# Designing a minibinder for a bacterial HTH merR-type domain-containing protein

Target sequence: MANSKTIIHHSLFAEKEVEMDKKERQRRGLLKIGEVAKLCGVPKSTIRYYTDMGILKYVARTPGGVRLYPARETLMKMEMIKSLNKRRFTLKEIIEKLKK

Starting binder: QEEEEEEEEEEEKERKRQKMIAEIEEIMDELMEMLEELEELIKEAKKKGDKEKREEAEEVAEEVKEMQKMAPKMLDILRSQ

All structures and binding effects here are model predictions, and experiments might show otherwise.

## 1. Positions 30, 57 and 78

How does the starting binder fare with alanine in place of Glu30, lysine in place of Ala57 and lysine in place of Leu78?

The mutant is predicted to bind far worse, so the start remains the incumbent, or best design so far. Glu30 formed salt bridges with the target's Arg88 and Lys92, while Ala57 and Leu78 lay by its Leu98 and Ile55. The mutant cannot be placed reliably, but losing those bridges and bringing charges to hydrophobic surfaces could both hurt.

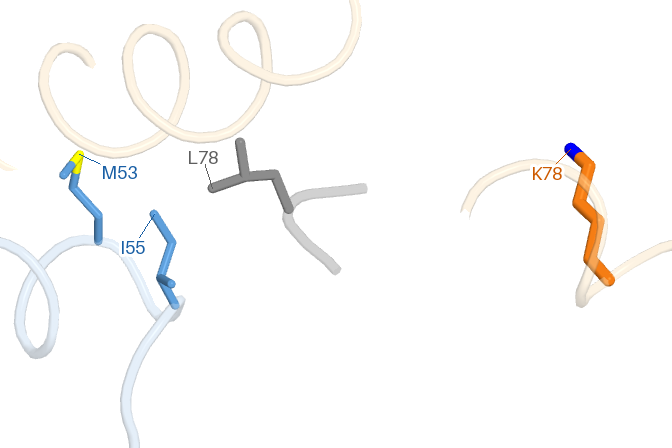
Lysine in place of Leu78, overlaid on the earlier pose near target Met53 and Ile55, with the old side chain gray, the new one orange and target residues blue. Dashes in these pictures mark polar contacts in a single prediction; the discussion ignores those that don't recur across predictions.

## 2. Positions 34, 37 and 63

What follows from histidine in place of Met34, arginine in place of Glu37 and aspartate in place of Glu63?

Predicted binding is greatly reduced, and no dependable pose emerges. Met34 nestled against the target's Leu91, Lys92 and Ile95, while Glu37 and Glu63 paired with its Lys99 and Arg87. Histidine is more polar, arginine reverses a charge and aspartate shortens the reach, so any could contribute.

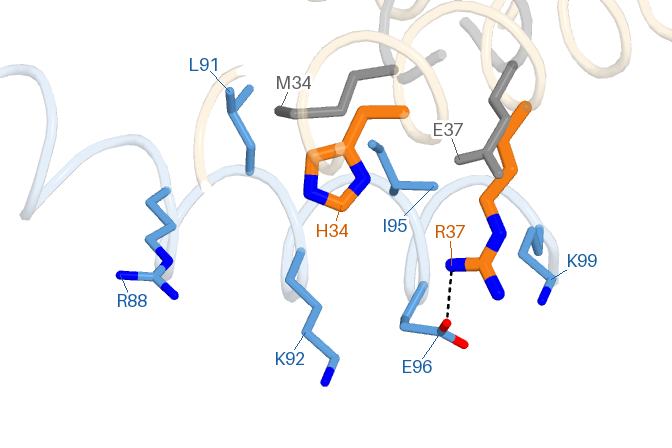
Histidine in place of Met34 and arginine in place of Glu37, near target Leu91, Ile95, Glu96 and Lys99.

## 3. Positions 34 and 41

What about aspartate in place of Met34 and glutamine in place of Leu41?

This pair is expected to reduce affinity sharply, leaving the binding mode uncertain. Both original residues sit on the binder's first helix, Met34 covering the target's Leu91 and Ile95, and Leu41 its Leu98 and Lys99. Polar replacements probably suit this largely hydrophobic strip poorly.

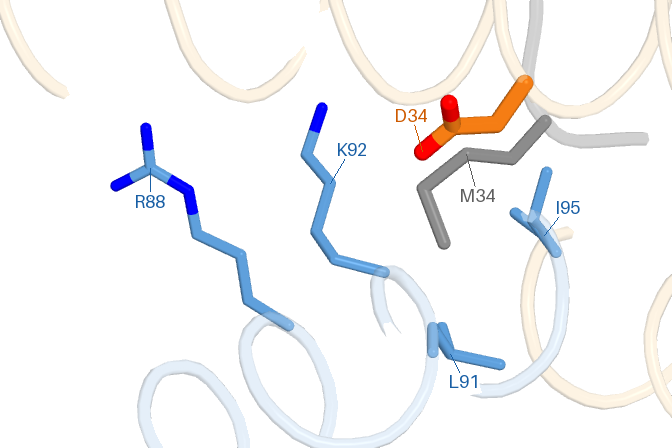
Aspartate in place of Met34, near target Leu91, Lys92 and Ile95.

## 4. Positions 13 and 73

How does the binder respond to tyrosine in place of Lys13 and phenylalanine in place of Lys73?

The modelled interface deteriorates severely, with no trustworthy pose. Lys13 rested against the target's Asp52, and Lys73 against its Met80. Losing a positive charge beside the aspartate may matter, though neither edit is tested alone.

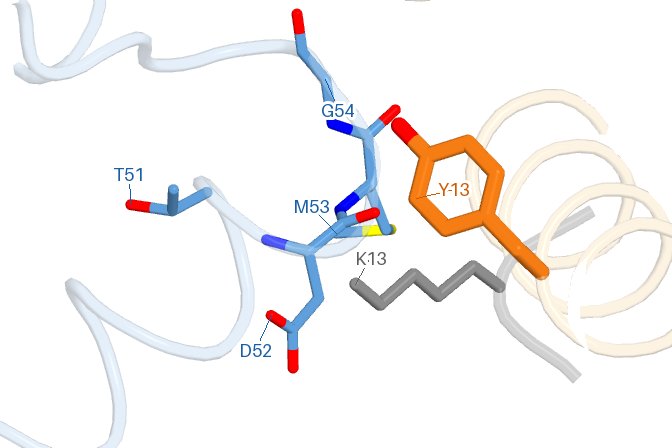
Tyrosine in place of Lys13, overlaid on the earlier pose near target Asp52 and Met53.

## 5. Positions 8 and 67

What is the effect of proline in place of Glu8 and leucine in place of Met67?

The pair is predicted to improve binding, and both edits enter the incumbent. On the second helix, Met67 touched the target's Arg87, Arg88 and Leu91; leucine keeps the arginines and trades Leu91 for Ser83 and Leu84. Its branched shape may fit better there. Pro8 also removes a negative charge from the opening loop and grazes the target's Asp52, so either edit could be responsible.

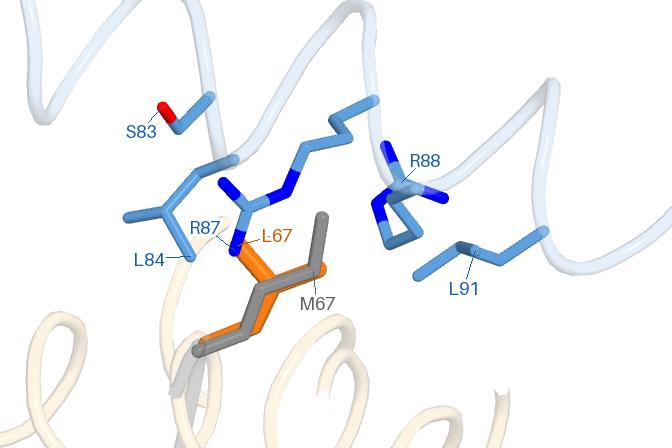
Leucine in place of Met67, among target Ser83, Leu84, Arg87, Arg88 and Leu91.

## 6. Positions 16 and 34

What happens with methionine in place of Lys16 and serine in place of Met34?

Predicted binding is reduced. Met16 stays against the target's Tyr49 but gives up lysine's salt bridge to its Asp52. Ser34 retains the target's Leu91 while losing its Lys92 and Ile95, and the binder's Glu30 also loses Lys92. Serine is plausibly too small for this patch.

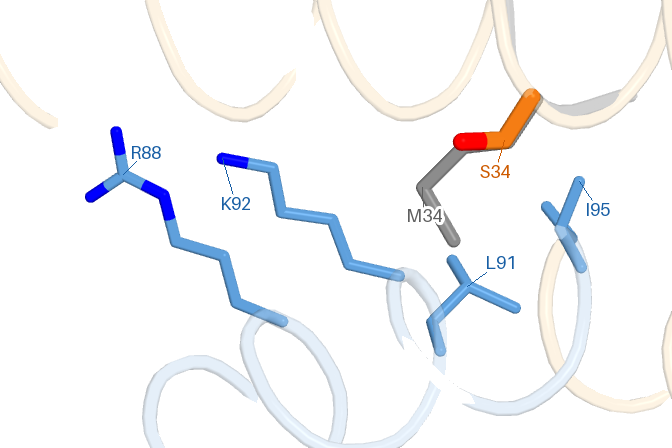
Serine in place of Met34, near target Leu91, Lys92 and Ile95.

## 7. Positions 56 and 60

Does anything change with isoleucine in place of Glu56 and alanine in place of Val60?

Predicted binding is essentially unchanged, and the incumbent stays. Ile56 meets the target's Leu98 as glutamate did. Val60 lay against the target's Leu91 and Ile95, whereas alanine only brushes its Leu91 and Ile94. The binder's Val64 now engages Leu91, perhaps compensating.

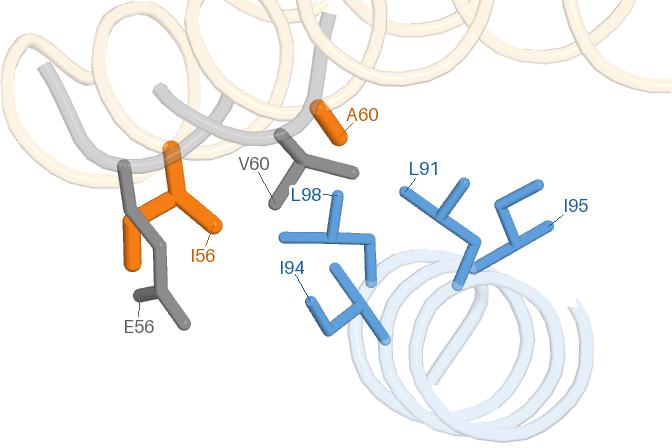
Alanine in place of Val60 and isoleucine in place of Glu56, near target Leu91, Ile95 and Leu98.

## 8. Positions 2, 6 and 30

What comes of phenylalanine in place of Glu2, alanine in place of Glu6 and arginine in place of Glu30?

The combination is predicted to impair binding. Binder positions 2 and 6 make no lasting target contact before or after. Arg30 forfeits the salt bridges to the target's Arg88 and Lys92 and merely skims Arg88, making charge reversal the likeliest cause.

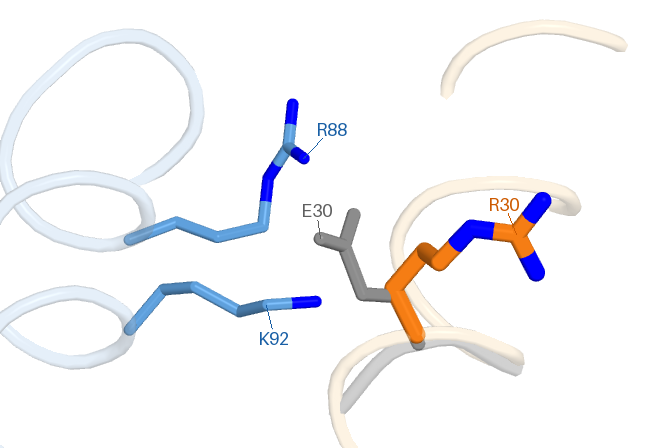
Arginine in place of Glu30, near target Arg88 and Lys92.

## 9. Positions 54 and 56

How do glutamine in place of Arg54 and isoleucine in place of Glu56 affect the binder?

They are predicted to be harmless but bring no clear gain, so neither is kept. Binder position 54 stays off the interface, and Ile56 again leans on the target's Leu98. Glutamate's carbon stem apparently serves about as well as a hydrophobic side chain.

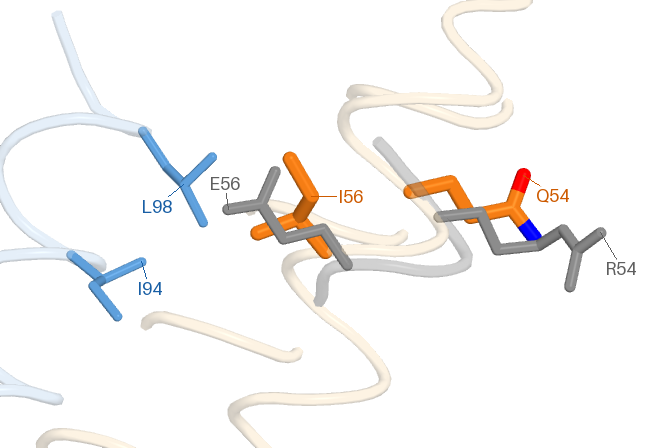
Isoleucine in place of Glu56 and glutamine in place of Arg54, with target Ile94 and Leu98.

## 10. Positions 7 and 37

What results from tryptophan in place of Glu7 and leucine in place of Glu37?

The modelled interface deteriorates. Glu7 only grazed the target's Tyr58, and neither replacement holds a target contact. Glu37 sat near the target's like-charged Glu96 but paired with its Lys99; that salt bridge may be worth more than the repulsion costs.

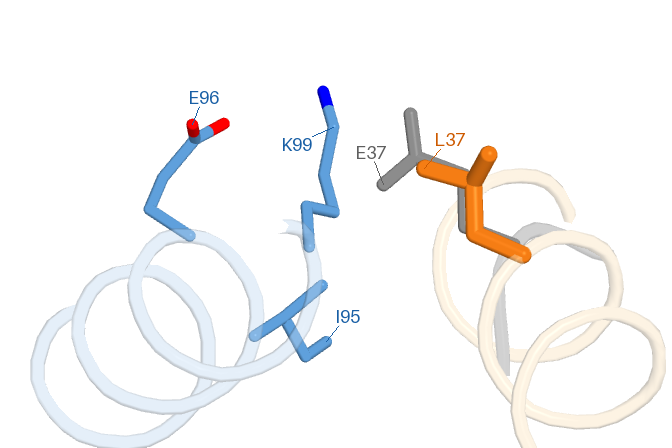
Leucine in place of Glu37, near target Glu96 and Lys99.

## 11. Positions 13 and 70

What do methionine in place of Lys13 and arginine in place of Met70 do?

Together they are expected to reduce affinity greatly. Met13 loses lysine's contact with the target's Asp52. Met70 lay against the target's Met80 and Ser83; arginine hydrogen-bonds to that serine but leaves Met80 and brings positive charge near the target's Arg87. Both edits plausibly worsen the charge match.

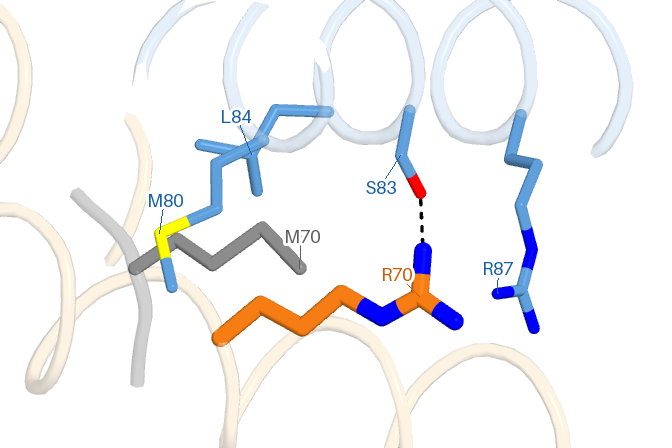
Arginine in place of Met70, near target Met80, Ser83 and Arg87.

## 12. Positions 64, 73 and 74

Where do alanine in place of Val64, phenylalanine in place of Lys73 and leucine in place of Met74 leave the binder?

Predicted binding is about the same, and the incumbent stands. Ala64, like valine, skims the target's Leu91. Unlike the incumbent's lysine, Phe73 settles against the target's Met76, Lys77 and Met80, while Leu74 keeps its Ile81 but loses Met80 and Leu84. Gains and losses may cancel. Tolerance of Phe73 here points suspicion at Tyr13 in mutant 4.

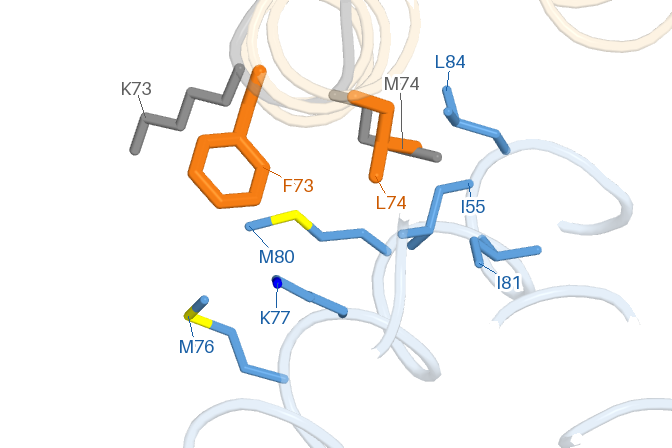
Leucine in place of Met74 and phenylalanine in place of Lys73, near target Met76, Lys77, Met80 and Ile81.

## 13. Positions 4 and 30

What is the outcome with aspartate in place of Glu4 and glutamine in place of Glu30?

Predicted binding hardly moves, and neither edit is retained. Asp4 loses faint contacts with the target's Arg61 and Gly65. Gln30 exchanges the salt bridges to its Arg88 and Lys92 for a hydrogen bond to Arg88, suggesting that a neutral polar partner suffices.

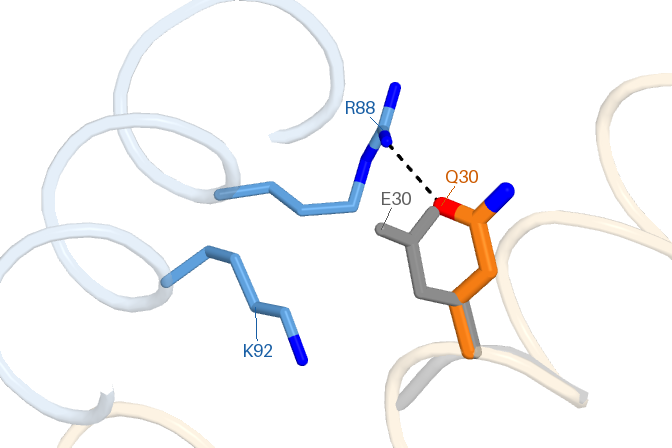
Glutamine in place of Glu30, near target Arg88 and Lys92.

## 14. Positions 7, 16 and 27

How does a mutant with methionine in place of Glu7, phenylalanine in place of Lys16 and tyrosine in place of Ile27 compare?

It is predicted to impair binding severely, and its placement is unresolved. Glu7 was peripheral, but Lys16 engaged the target's Tyr49 and Asp52, and Ile27 its Arg88. Aromatic rings might crowd either site.

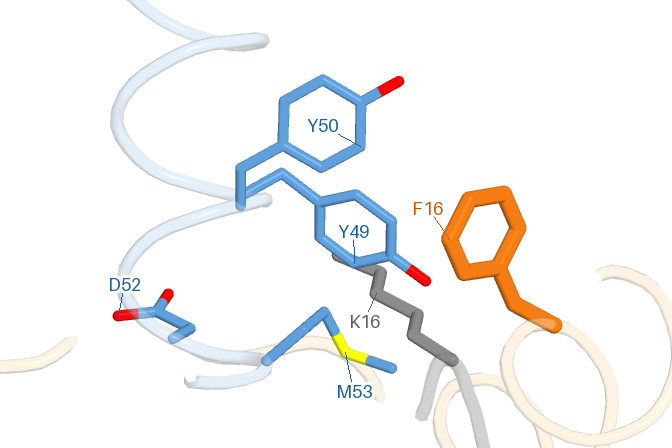
Phenylalanine in place of Lys16, near target Tyr49, Asp52 and Met53.

## 15. Positions 5, 56 and 64

What happens given glycine in place of Glu5, isoleucine in place of Glu56 and alanine in place of Val64?

The set is predicted to be harmful. Gly5 drops a light contact with the target's Arg61, while Ile56 and Ala64 preserve contacts with its Leu98 and Leu91. Those two edits were tolerated in other mutants, which hints at glycine, but the contacts offer no clear explanation.

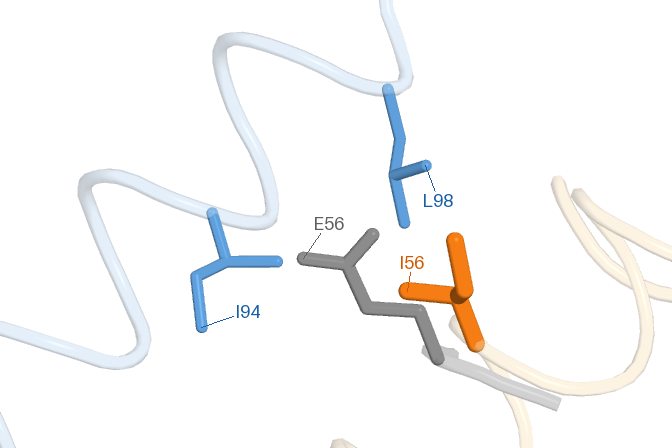
Isoleucine in place of Glu56, near target Ile94 and Leu98.

## 16. Positions 16, 69 and 74

What is expected from methionine in place of Lys16, methionine in place of Lys69 and leucine in place of Met74?

The trio is expected to enhance affinity and becomes the incumbent. Met16 gives up the salt bridge but spreads across the target's Tyr49, Asp52 and Met53. Leu74 keeps its Met80 and Ile81 while losing Leu84, and binder position 69 stays off the interface. Broader packing by Met16 may help, though no edit is isolated. Its presence here makes Ser34 the stronger suspect in mutant 6.

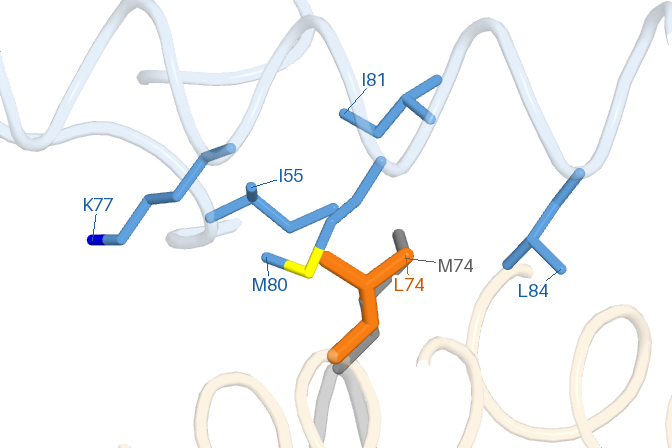
Leucine in place of Met74, near target Met80, Ile81 and Leu84.

## 17. Positions 41, 63 and 74

How do phenylalanine in place of Leu41, alanine in place of Glu63 and asparagine in place of Leu74 perform?

Predicted binding falls steeply, without a credible pose. Leu41 met the target's Leu98 and Lys99, Glu63 its Arg87 and Leu91, and Leu74 its Met80 and Ile81. Added bulk, a lost salt bridge and a polar group on a hydrophobic patch are all possible causes.

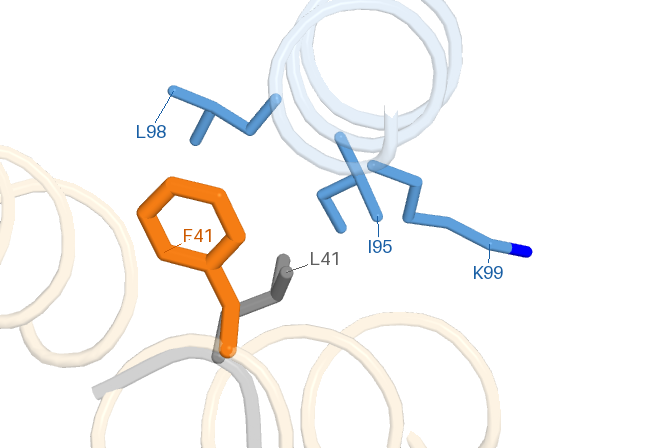
Phenylalanine in place of Leu41, overlaid on the earlier pose near target Ile95, Leu98 and Lys99.

## 18. Positions 3 and 24

What follows from proline in place of Glu3 and leucine in place of Ile24?

The modelled interface improves, and both edits are kept. Neither original residue held a target contact, nor does Pro3. Leu24 just reaches the target's Leu84, which the binder's Met70 now also touches. These small shifts do not clearly explain the gain, though leucine's stronger helix preference might contribute.

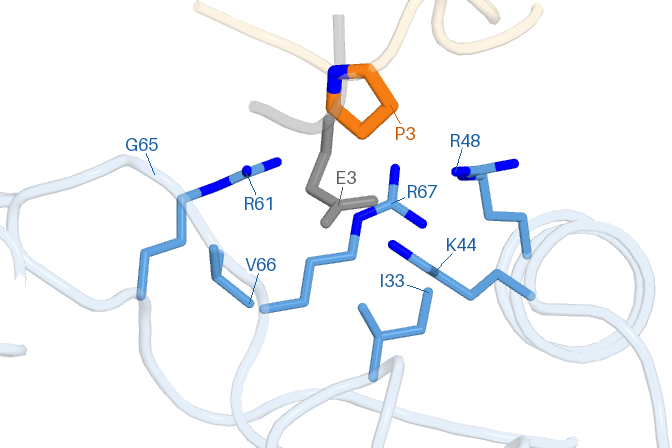
Proline in place of Glu3, with target Arg48, Arg61 and Arg67 among the residues drawn.

## The resulting design

Mutant 18 is the best overall and is predicted to bind far better than the start. It carries Pro3, Pro8, Met16, Leu24, Leu67, Met69 and Leu74.

Final binder: QEPEEEEPEEEEKERMRQKMIAELEEIMDELMEMLEELEELIKEAKKKGDKEKREEAEEVAEEVKELQMMAPKLLDILRSQ

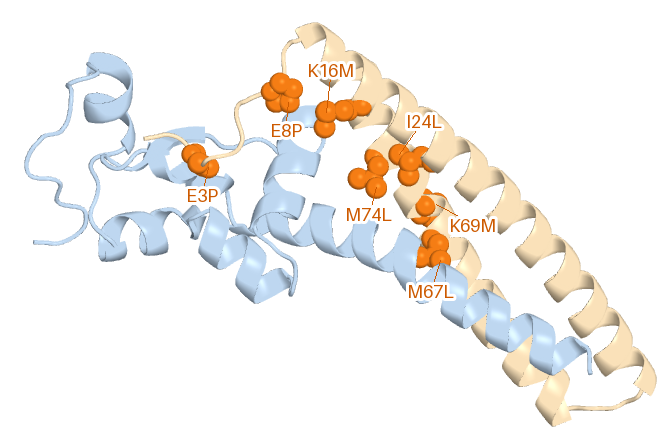
The final complex, with the target pale blue, the binder pale orange and side chains that differ from the start as orange spheres.

## What this target wants

The predictions favor medium-sized hydrophobic side chains along both binder helices. Met34, Leu38, Leu41 and Val60 cover the target's Leu91, Ile95 and Leu98, while Leu67, Met70 and Leu74 cover its Met80 and Leu84. Met16, Met20 and Leu78 meet the target's Tyr49, Met53 and Ile55, and Ile27 and Leu31 lie along its Arg88.

Around this core, the models favor glutamates at binder positions 30, 37 and 63, facing the target's Arg88 and Lys92, Lys99, and Arg87 respectively, with glutamine tolerated at 30. Lys13 appears worth keeping beside the target's Asp52, whereas binder positions 54, 56 and 60 tolerate the replacements tried.

Because every mutant combines edits, the warnings are inferences. The predictions argue against polar residues at binder positions 34, 41, 74 and 78, aromatic rings at 13, 16, 27 and 41, and positive charges at 30, 37 and 70, where the target already presents its own.